# Designing a minibinder for a bacterial BolA protein

The starting design is a 78-residue minibinder that lays its fifth strand along a strand of its target, a bacterial BolA family transcriptional regulator. All structures and binding effects described here are inferred by computation, not observed in experiments.

Target sequence: MTTAERIETILKERLHPAHLELRDESDRHKGHPGAASGGGHFNIFIVSAAFEGRSVLEQHRMVNEALRDLFGPDIHALALKTVPLSQWSSHSDAGPR

Starting binder: QLREGETVTFLVEAFIQDKDGRRVEAVEPVELSLERPSFVTTAEGRRWLVVFSRDFLRSVSPDQSLTAFVPPGAELDQ

Predicted structure:
Amino acid sequence: MTTAERIETILKERLHPAHLELRDESDRHKGHPGAASGGGHFNIFIVSAAFEGRSVLEQHRMVNEALRDLFGPDIHALALKTVPLSQWSSHSDAGPR
Amino acid sequence: QLREGETVTFLVEAFIQDKDGRRVEAVEPVELSLERPSFVTTAEGRRWLVVFSRDFLRSVSPDQSLTAFVPPGAELDQ
Repeated sequence: MTTAERIETILKERLHPAHLELRDESDRHKGHPGAASGGGHFNIFIVSAAFEGRSVLEQHRMVNEALRDLFGPDIHALALKTVPLSQWSSHSDAGPR
Repeated sequence: QLREGETVTFLVEAFIQDKDGRRVEAVEPVELSLERPSFVTTAEGRRWLVVFSRDFLRSVSPDQSLTAFVPPGAELDQ
């Protein structure tokens, strides 16, 4: 199971996202043999009802706590955007979408 | 996207493993650039070097926050 697959599995189980985008931004061509842990760089956009009523800091901490054990051996760095489900829906009261 | 010559502030959470094997955490706004090293400071006032690859920093949107692992030995003298 790749690190990306592990991240996705954990977040789906813990946060039940309505939307999850995950990109592996690790440099696959330049390798970092000095990094014994081998942790990668990932970019995450996640939408969840679990974020409702929580500050942005709390929302980010919910994700980081869910992935806590992966930091070091699997994740070196993460870029994160969280959105409560109520704030993700785009809507227009007129015209086509 | 962080560009050459720019300095941008991101909220950074750091999972730090100290020399004794203990994990500590820090969260604070951090000025990042492609040219200069970045640091976080723990509650006890110790400074730790935080490393991001240049390609990763170029991929980050200004509305995101960052999380990083900080390995043993990244502590700076205070």

Binder Ser65, Thr67 and Phe69 form backbone hydrogen bonds with target Leu80, Leu78 and His76, respectively. On one side, binder helix 1 rests Phe56 against target His41 and Ala77 to Ala79. On the other, binder strands 1 and 2 meet the helical surface around target Asn64 and Arg68. Each trial mutates the best design so far, called the reference.

## The periphery and the central strand pairing

In trial 1, Asp18Leu+Ala74Asn is predicted to improve binding. Neither binder position, one in strand 1 and one in a loop, touches the target consistently before or after, so contacts do not explain the gain. This design becomes the reference.

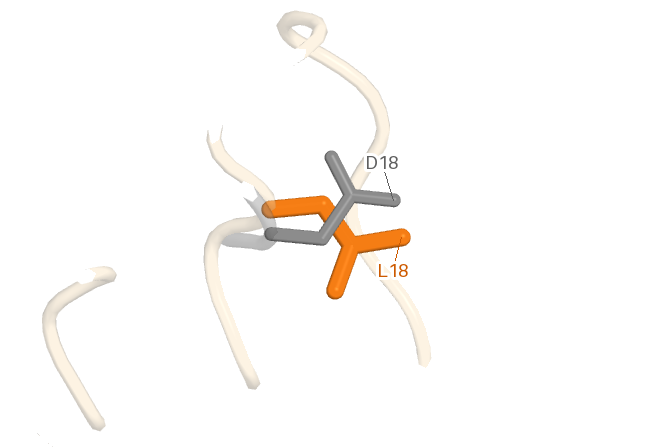
Asp18Leu has no target residue near enough to draw; close-ups show old side chains in gray, new ones in orange and target residues in blue. These views use one predicted model apiece and draw its polar contacts as dashes; some don't hold up in repeat predictions, and the text doesn't count them.

Trial 2, Arg23Glu+Asp55Gln, leaves predicted binding about the same. Binder position 23 trades a hydrogen bond to the target's Phe71 backbone for a salt bridge with target Arg68. In helix 1, Gln55 removes a like-charge pairing with target Asp27 and hydrogen-bonds to target Glu25. Such exposed polar contacts may gain little over contacts with water. The reference stays.

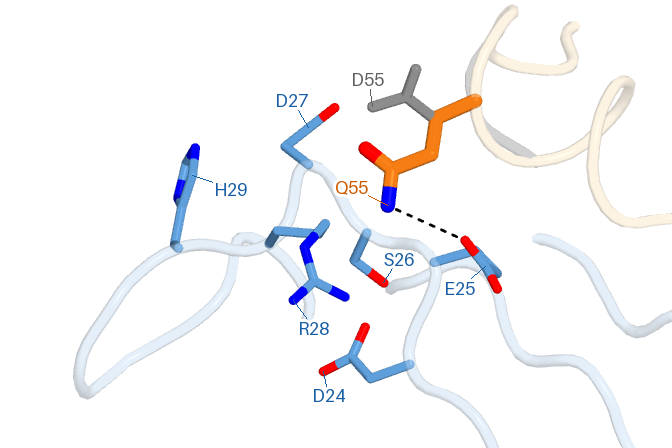
Asp55Gln beside target Glu25 and Asp27.

Trial 3 introduces Phe56Asn+Phe69Glu, which is predicted to impair binding severely. No reliable pose emerges. The binder's Phe56 covered the target's sheet and its Phe69 lay against target Phe71, Gly72 and His76; polar replacements probably cannot supply that nonpolar surface.

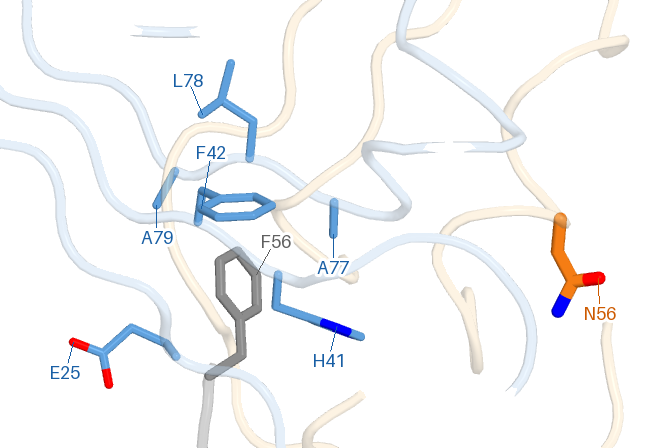
Phe56Asn, overlaid on the reference pose, near target His41 and Ala77 to Ala79.

With Val51Leu+Asp55Ser+Leu66Tyr, trial 4 is predicted to impair binding greatly. Binder position 51, in strand 4, loses its backbone hydrogen bond to target His76, and Ser55 only grazes target Glu25 and Asp27. Tyr66 still meets target Ala79, but binder Val60 and Gln64 no longer do, suggesting that the larger ring crowds them out.

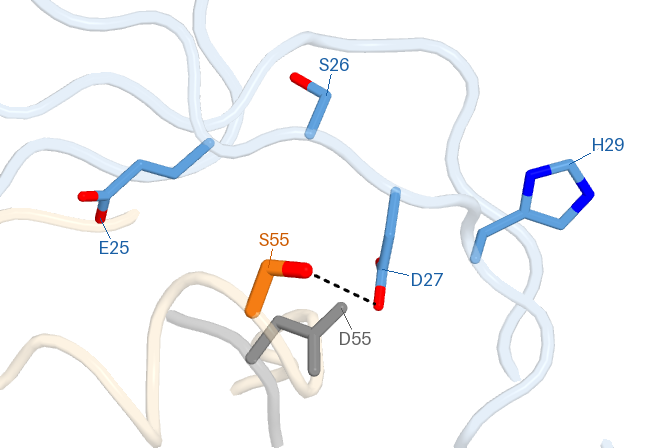
Asp55Ser near target Glu25 and Asp27.

## Strand 1 and the target's helical face

Trial 5 combines Glu13Ile+Phe15Leu+Ser65Asp and is predicted to improve binding. Binder position 13 exchanges a hydrogen bond to target Asn64 for nonpolar contact with target Leu57, which binder Val27 now also reaches. Leu15 keeps only target Phe71 among the phenylalanine's partners. Asp65 retains the strand pairing, resting against target His60 where serine hydrogen-bonded to it.

Covering Leu57 plausibly outweighs losses such as the salt bridge from binder Glu25 to target Arg68, though no mutation is tested alone. All three carry forward into the new reference.

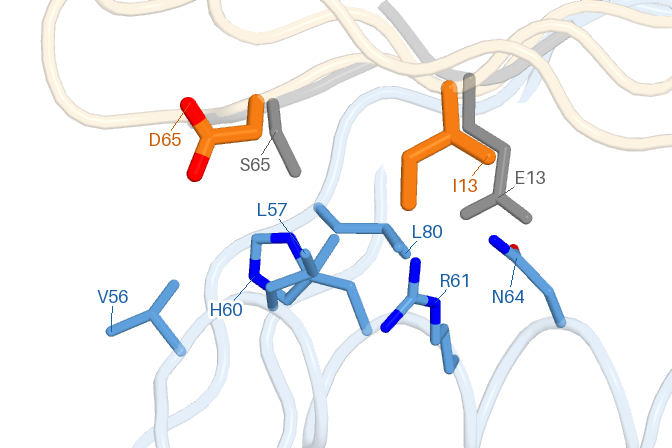
Ser65Asp and Glu13Ile with target Leu57, His60, Asn64 and Leu80.

In trial 6, Leu11Phe+Ile13Phe+Phe69Leu is predicted to impair binding sharply. The binder's placement becomes uncertain. Its Leu11 had no lasting target contact, but a ring at 13 may fit poorly against target Leu57, and leucine at 69 may not reproduce the flat contact with target Phe71.

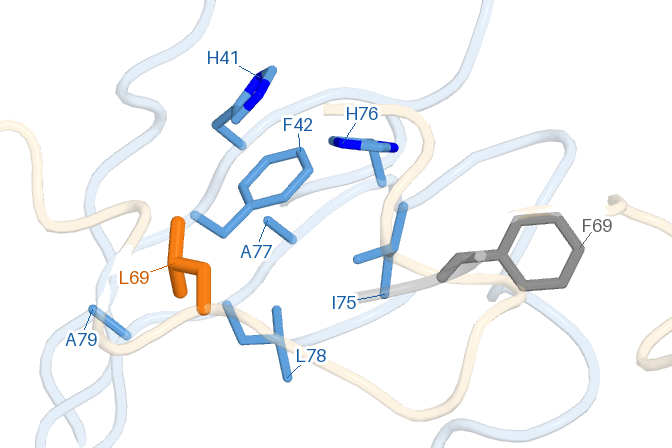
Phe69Leu, overlaid on the reference pose, near target Ile75 to Ala77.

Ile13Ala+Phe56Ile, in trial 7, is predicted to impair binding substantially. Binder Ala13 loses target Leu57 and merely brushes Asn64. Binder Ile56 reaches target Glu25 and Phe42 but loses Ala77. Both replacements are nonpolar, so size and shape seem to matter too.

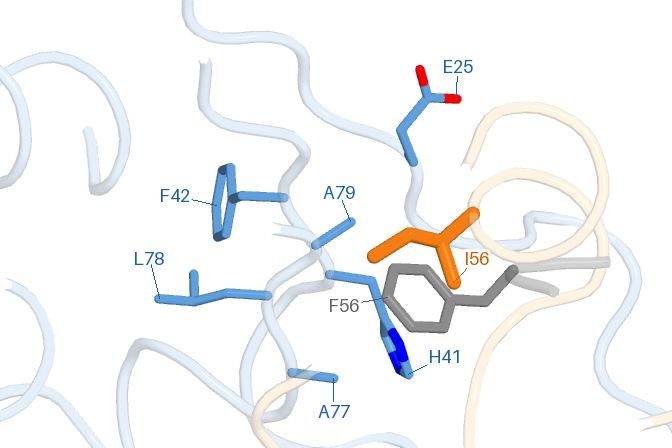
Phe56Ile among target Glu25, His41, Phe42 and Ala77 to Ala79.

## The loop into strand 5 and its partners

Trial 8, Glu25Asp+Gln64Glu, is predicted to impair binding severely. No trustworthy complex forms in the model. Binder Glu25 now makes a salt bridge with target Arg61 in the reference, which a shorter aspartate may miss. Binder Gln64 hydrogen-bonds to target Asn43 and touches Ala79 and Leu80; glutamate puts a charge there and lacks the amide's donor group.

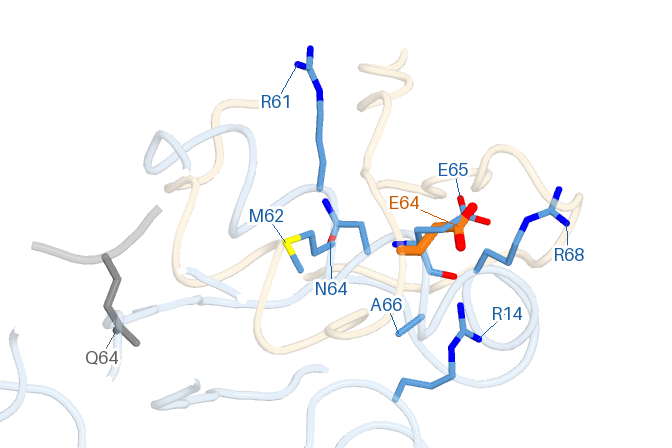
Gln64Glu, overlaid on the reference pose, with target Arg61, Asn64 and Arg68.

For trial 9, Leu11Ile+Asp63Lys+Asp65Glu is predicted to impair binding. Binder position 11 remains out of steady contact, 63 still skims target Lys81, and 65 keeps target His60 and Leu80. Repulsion between the lysines is possible, but the contacts offer no clear explanation.

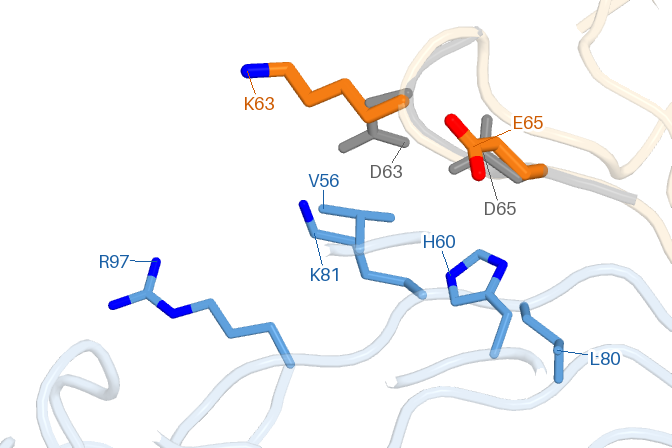
Asp65Glu and Asp63Lys near target His60, Leu80 and Lys81.

Trial 10 brings Arg23Phe+Gln64Ala, predicted to impair binding greatly. The model cannot settle on a pose. Phenylalanine cannot copy binder Arg23's side-chain hydrogen bonds to the target backbone at Arg68 and Phe71, nor can alanine bond to target Asn43. Since trial 2 replaced Arg23 without net cost, position 64 is the likelier cause.

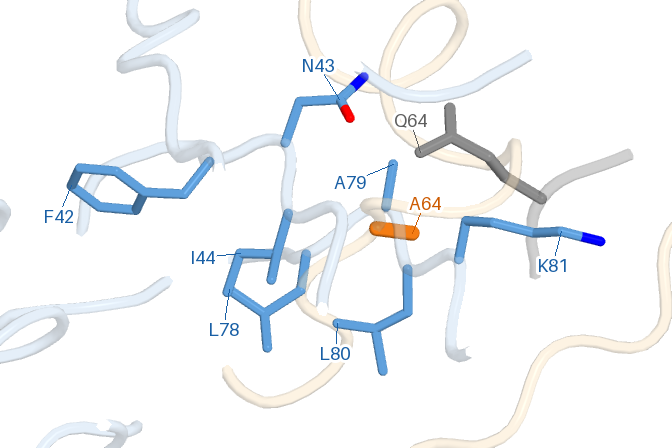
Gln64Ala, overlaid on the reference pose, near target Asn43, Ala79 and Leu80.

In trial 11, Leu11Val+Leu15Val+Leu66Gly is predicted to impair binding drastically. The docking is unreliable. All three binder side chains shrink, including those meeting target Phe71 (position 15) and Ala79 (position 66). Glycine may also loosen the pairing strand.

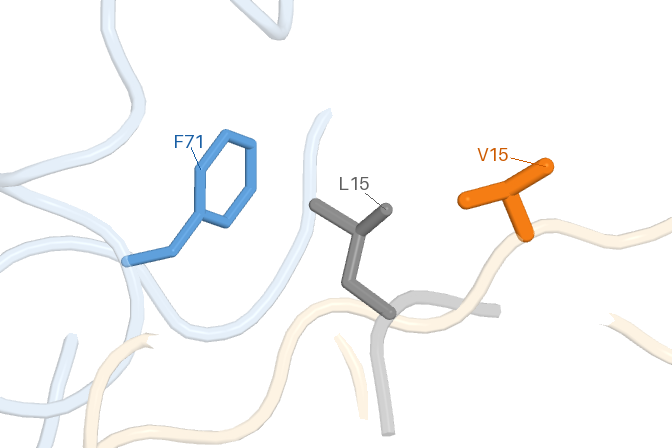
Leu15Val, overlaid on the reference pose, beside target Phe71.

The Phe56Gln+Gln64Tyr pair of trial 12 is predicted to impair binding heavily. No credible pose remains. Both binder residues bordered target Ala79, and swapping the locations of ring and amide probably suits neither the nonpolar patch nor target Asn43.

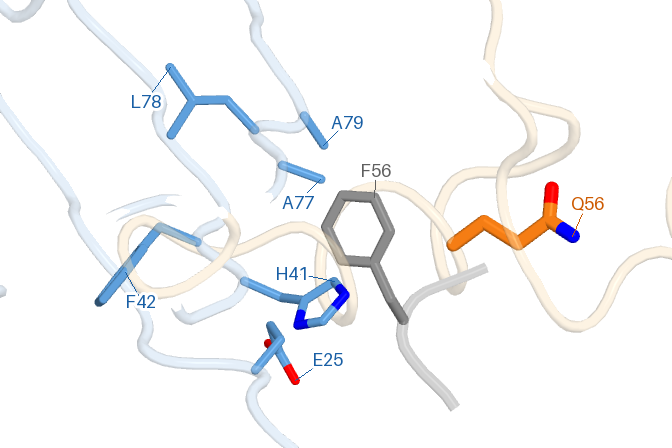
Phe56Gln, overlaid on the reference pose, near target His41 and Ala77 to Ala79.

## Helix 1 and the surrounding contacts

Trial 13, Val60Ala+Phe69Arg, is predicted to impair binding severely. The binder shifts, and neither position keeps a steady contact: 60 leaves target Ala79, while 69 loses target Phe71, Gly72 and its backbone bond to His76. A charged, flexible arginine seems a poor substitute for the ring.

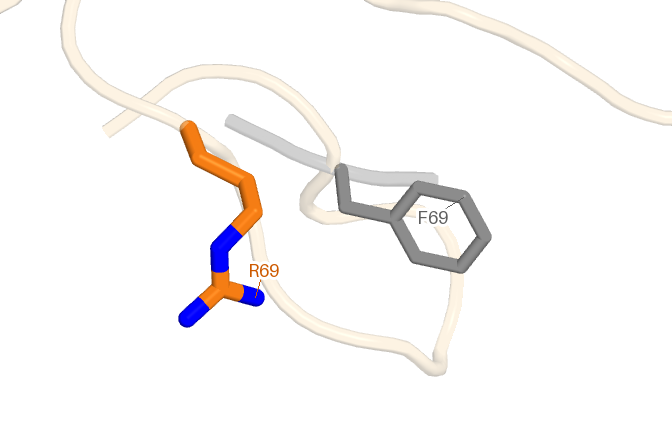
Phe69Arg, with the old binder overlaid on the new pose and no target residue close enough to draw.

In trial 14, Phe52Pro+Ser59Gly+Phe69Leu is predicted to impair binding greatly. The pose is unresolved. Besides binder Phe69, this removes the Phe52 ring that touched target Ala77. Glycine may also destabilize helix 1, where binder Ser59 met target Glu25 and Asn43.

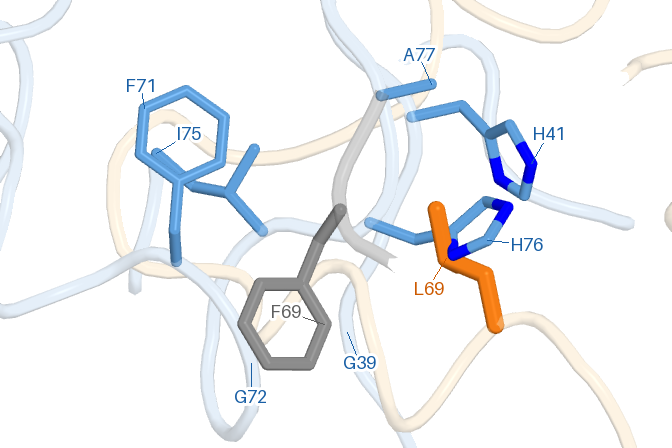
Phe69Leu, overlaid on the reference pose, near target Phe71, Gly72 and His76.

Glu25Ala+Gln64Asn, trial 15, is predicted to impair binding sharply. No dependable arrangement is found. Alanine cannot form the salt bridge to target Arg61, and asparagine, though still an amide, may be too short to reach target Asn43.

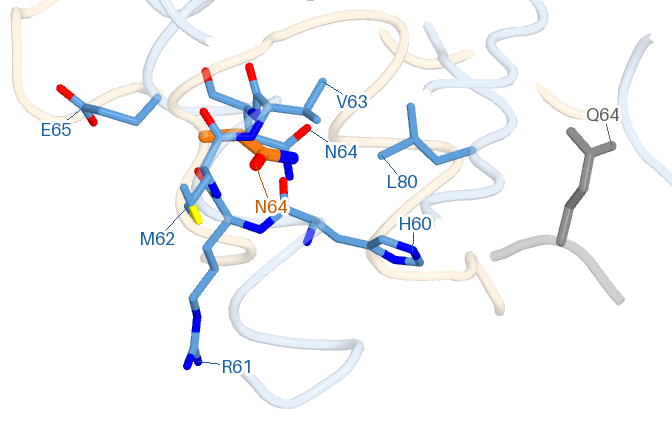
Gln64Asn, overlaid on the reference pose, with target His60, Asn64 and Leu80.

Trial 16 tests Ser53Leu+Ser59His and is predicted to impair binding substantially. The binder has no well-defined placement. Its Ser53 lightly touched target His41, and its Ser59 made a backbone hydrogen bond with target Asn43. Bulkier residues may hold helix 1 away from the sheet.

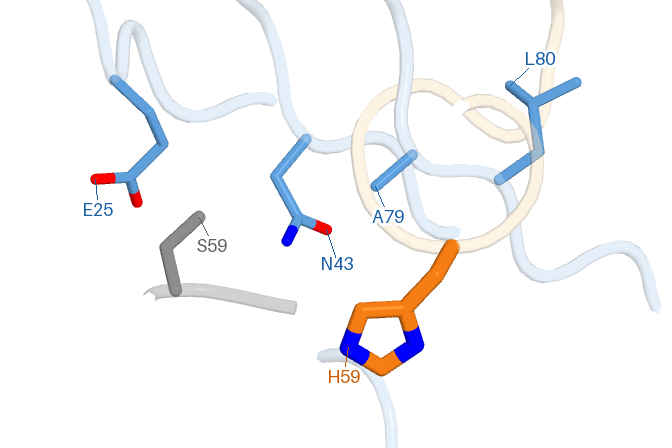
Ser59His, overlaid on the reference pose, near target Glu25 and Asn43.

## Side chains along strand 5

With Gln64Trp+Thr67Tyr, trial 17 is predicted to impair binding greatly. Binder Trp64 touches target Asn43 without hydrogen-bonding to it. Binder Tyr67 keeps the backbone pairing but bonds to target His60 instead of Asn64 and loses Phe71. Binder Val27 also leaves target Leu57, so the rings may disturb the wider fit.

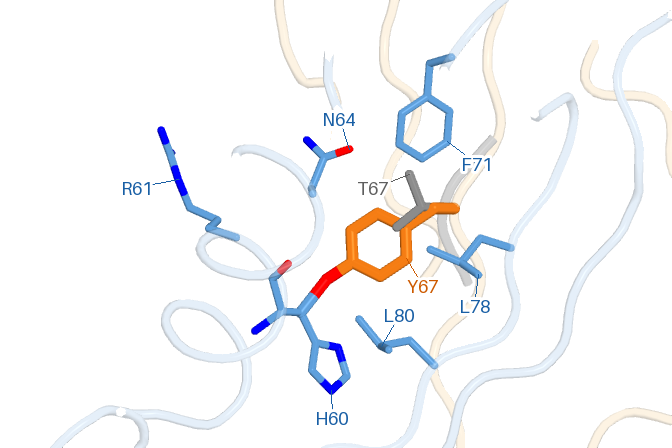
Thr67Tyr among target His60, Asn64, Phe71 and Leu80.

Trial 18, Val60Phe+Asp65Val+Ala68Ile, is predicted to impair binding severely. Binder positions 60 and 65 keep their partners, and Ile68 engages target His76 and Ala77 more fully than alanine did. These contacts do not account for the loss.

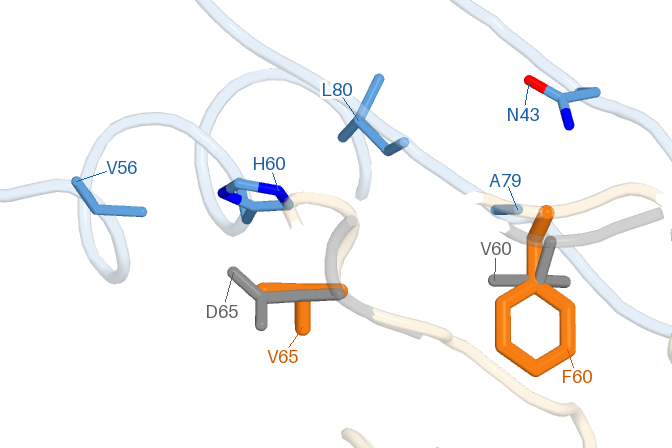
Asp65Val and Val60Phe near target His60, Ala79 and Leu80.

## The whole interface

The best design overall comes from trial 5 and carries Glu13Ile+Phe15Leu+Asp18Leu+Ser65Asp+Ala74Asn. It is predicted to bind far better than the start, with a confidently modelled interface.

Final binder: QLREGETVTFLVIALIQLKDGRRVEAVEPVELSLERPSFVTTAEGRRWLVVFSRDFLRSVSPDQDLTAFVPPGNELDQ

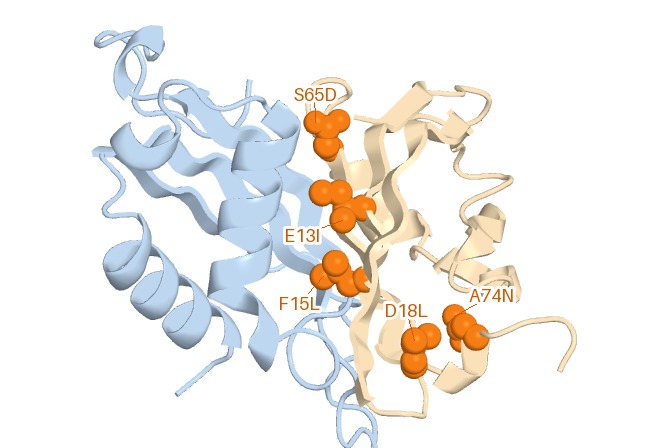
The final complex, with the target pale blue, the binder pale orange and side chains that differ from the start as orange spheres.

## What this target wants

Because mutations always came in groups, preferences at individual positions remain inferences. The predictions favor a binder strand paired with target His76 to Leu80, supported by phenylalanines at binder positions 56 and 69. They favor aliphatic residues at binder 13 and 15, facing target Leu57 and Phe71, and valine at 60 and leucine at 66 around target Ala79.

The favored polar contacts join binder Gln64 to target Asn43, binder Thr67 to target Asn64, and binder Glu25 to target Arg61, with binder Asp65 beside target His60. Binder positions 23 and 55 appear more tolerant.

The predictions argue against replacing Phe56, Phe69 or Gln64, shrinking the binder's nonpolar contacts, or adding bulk at binder positions 59, 60, 66 and 67.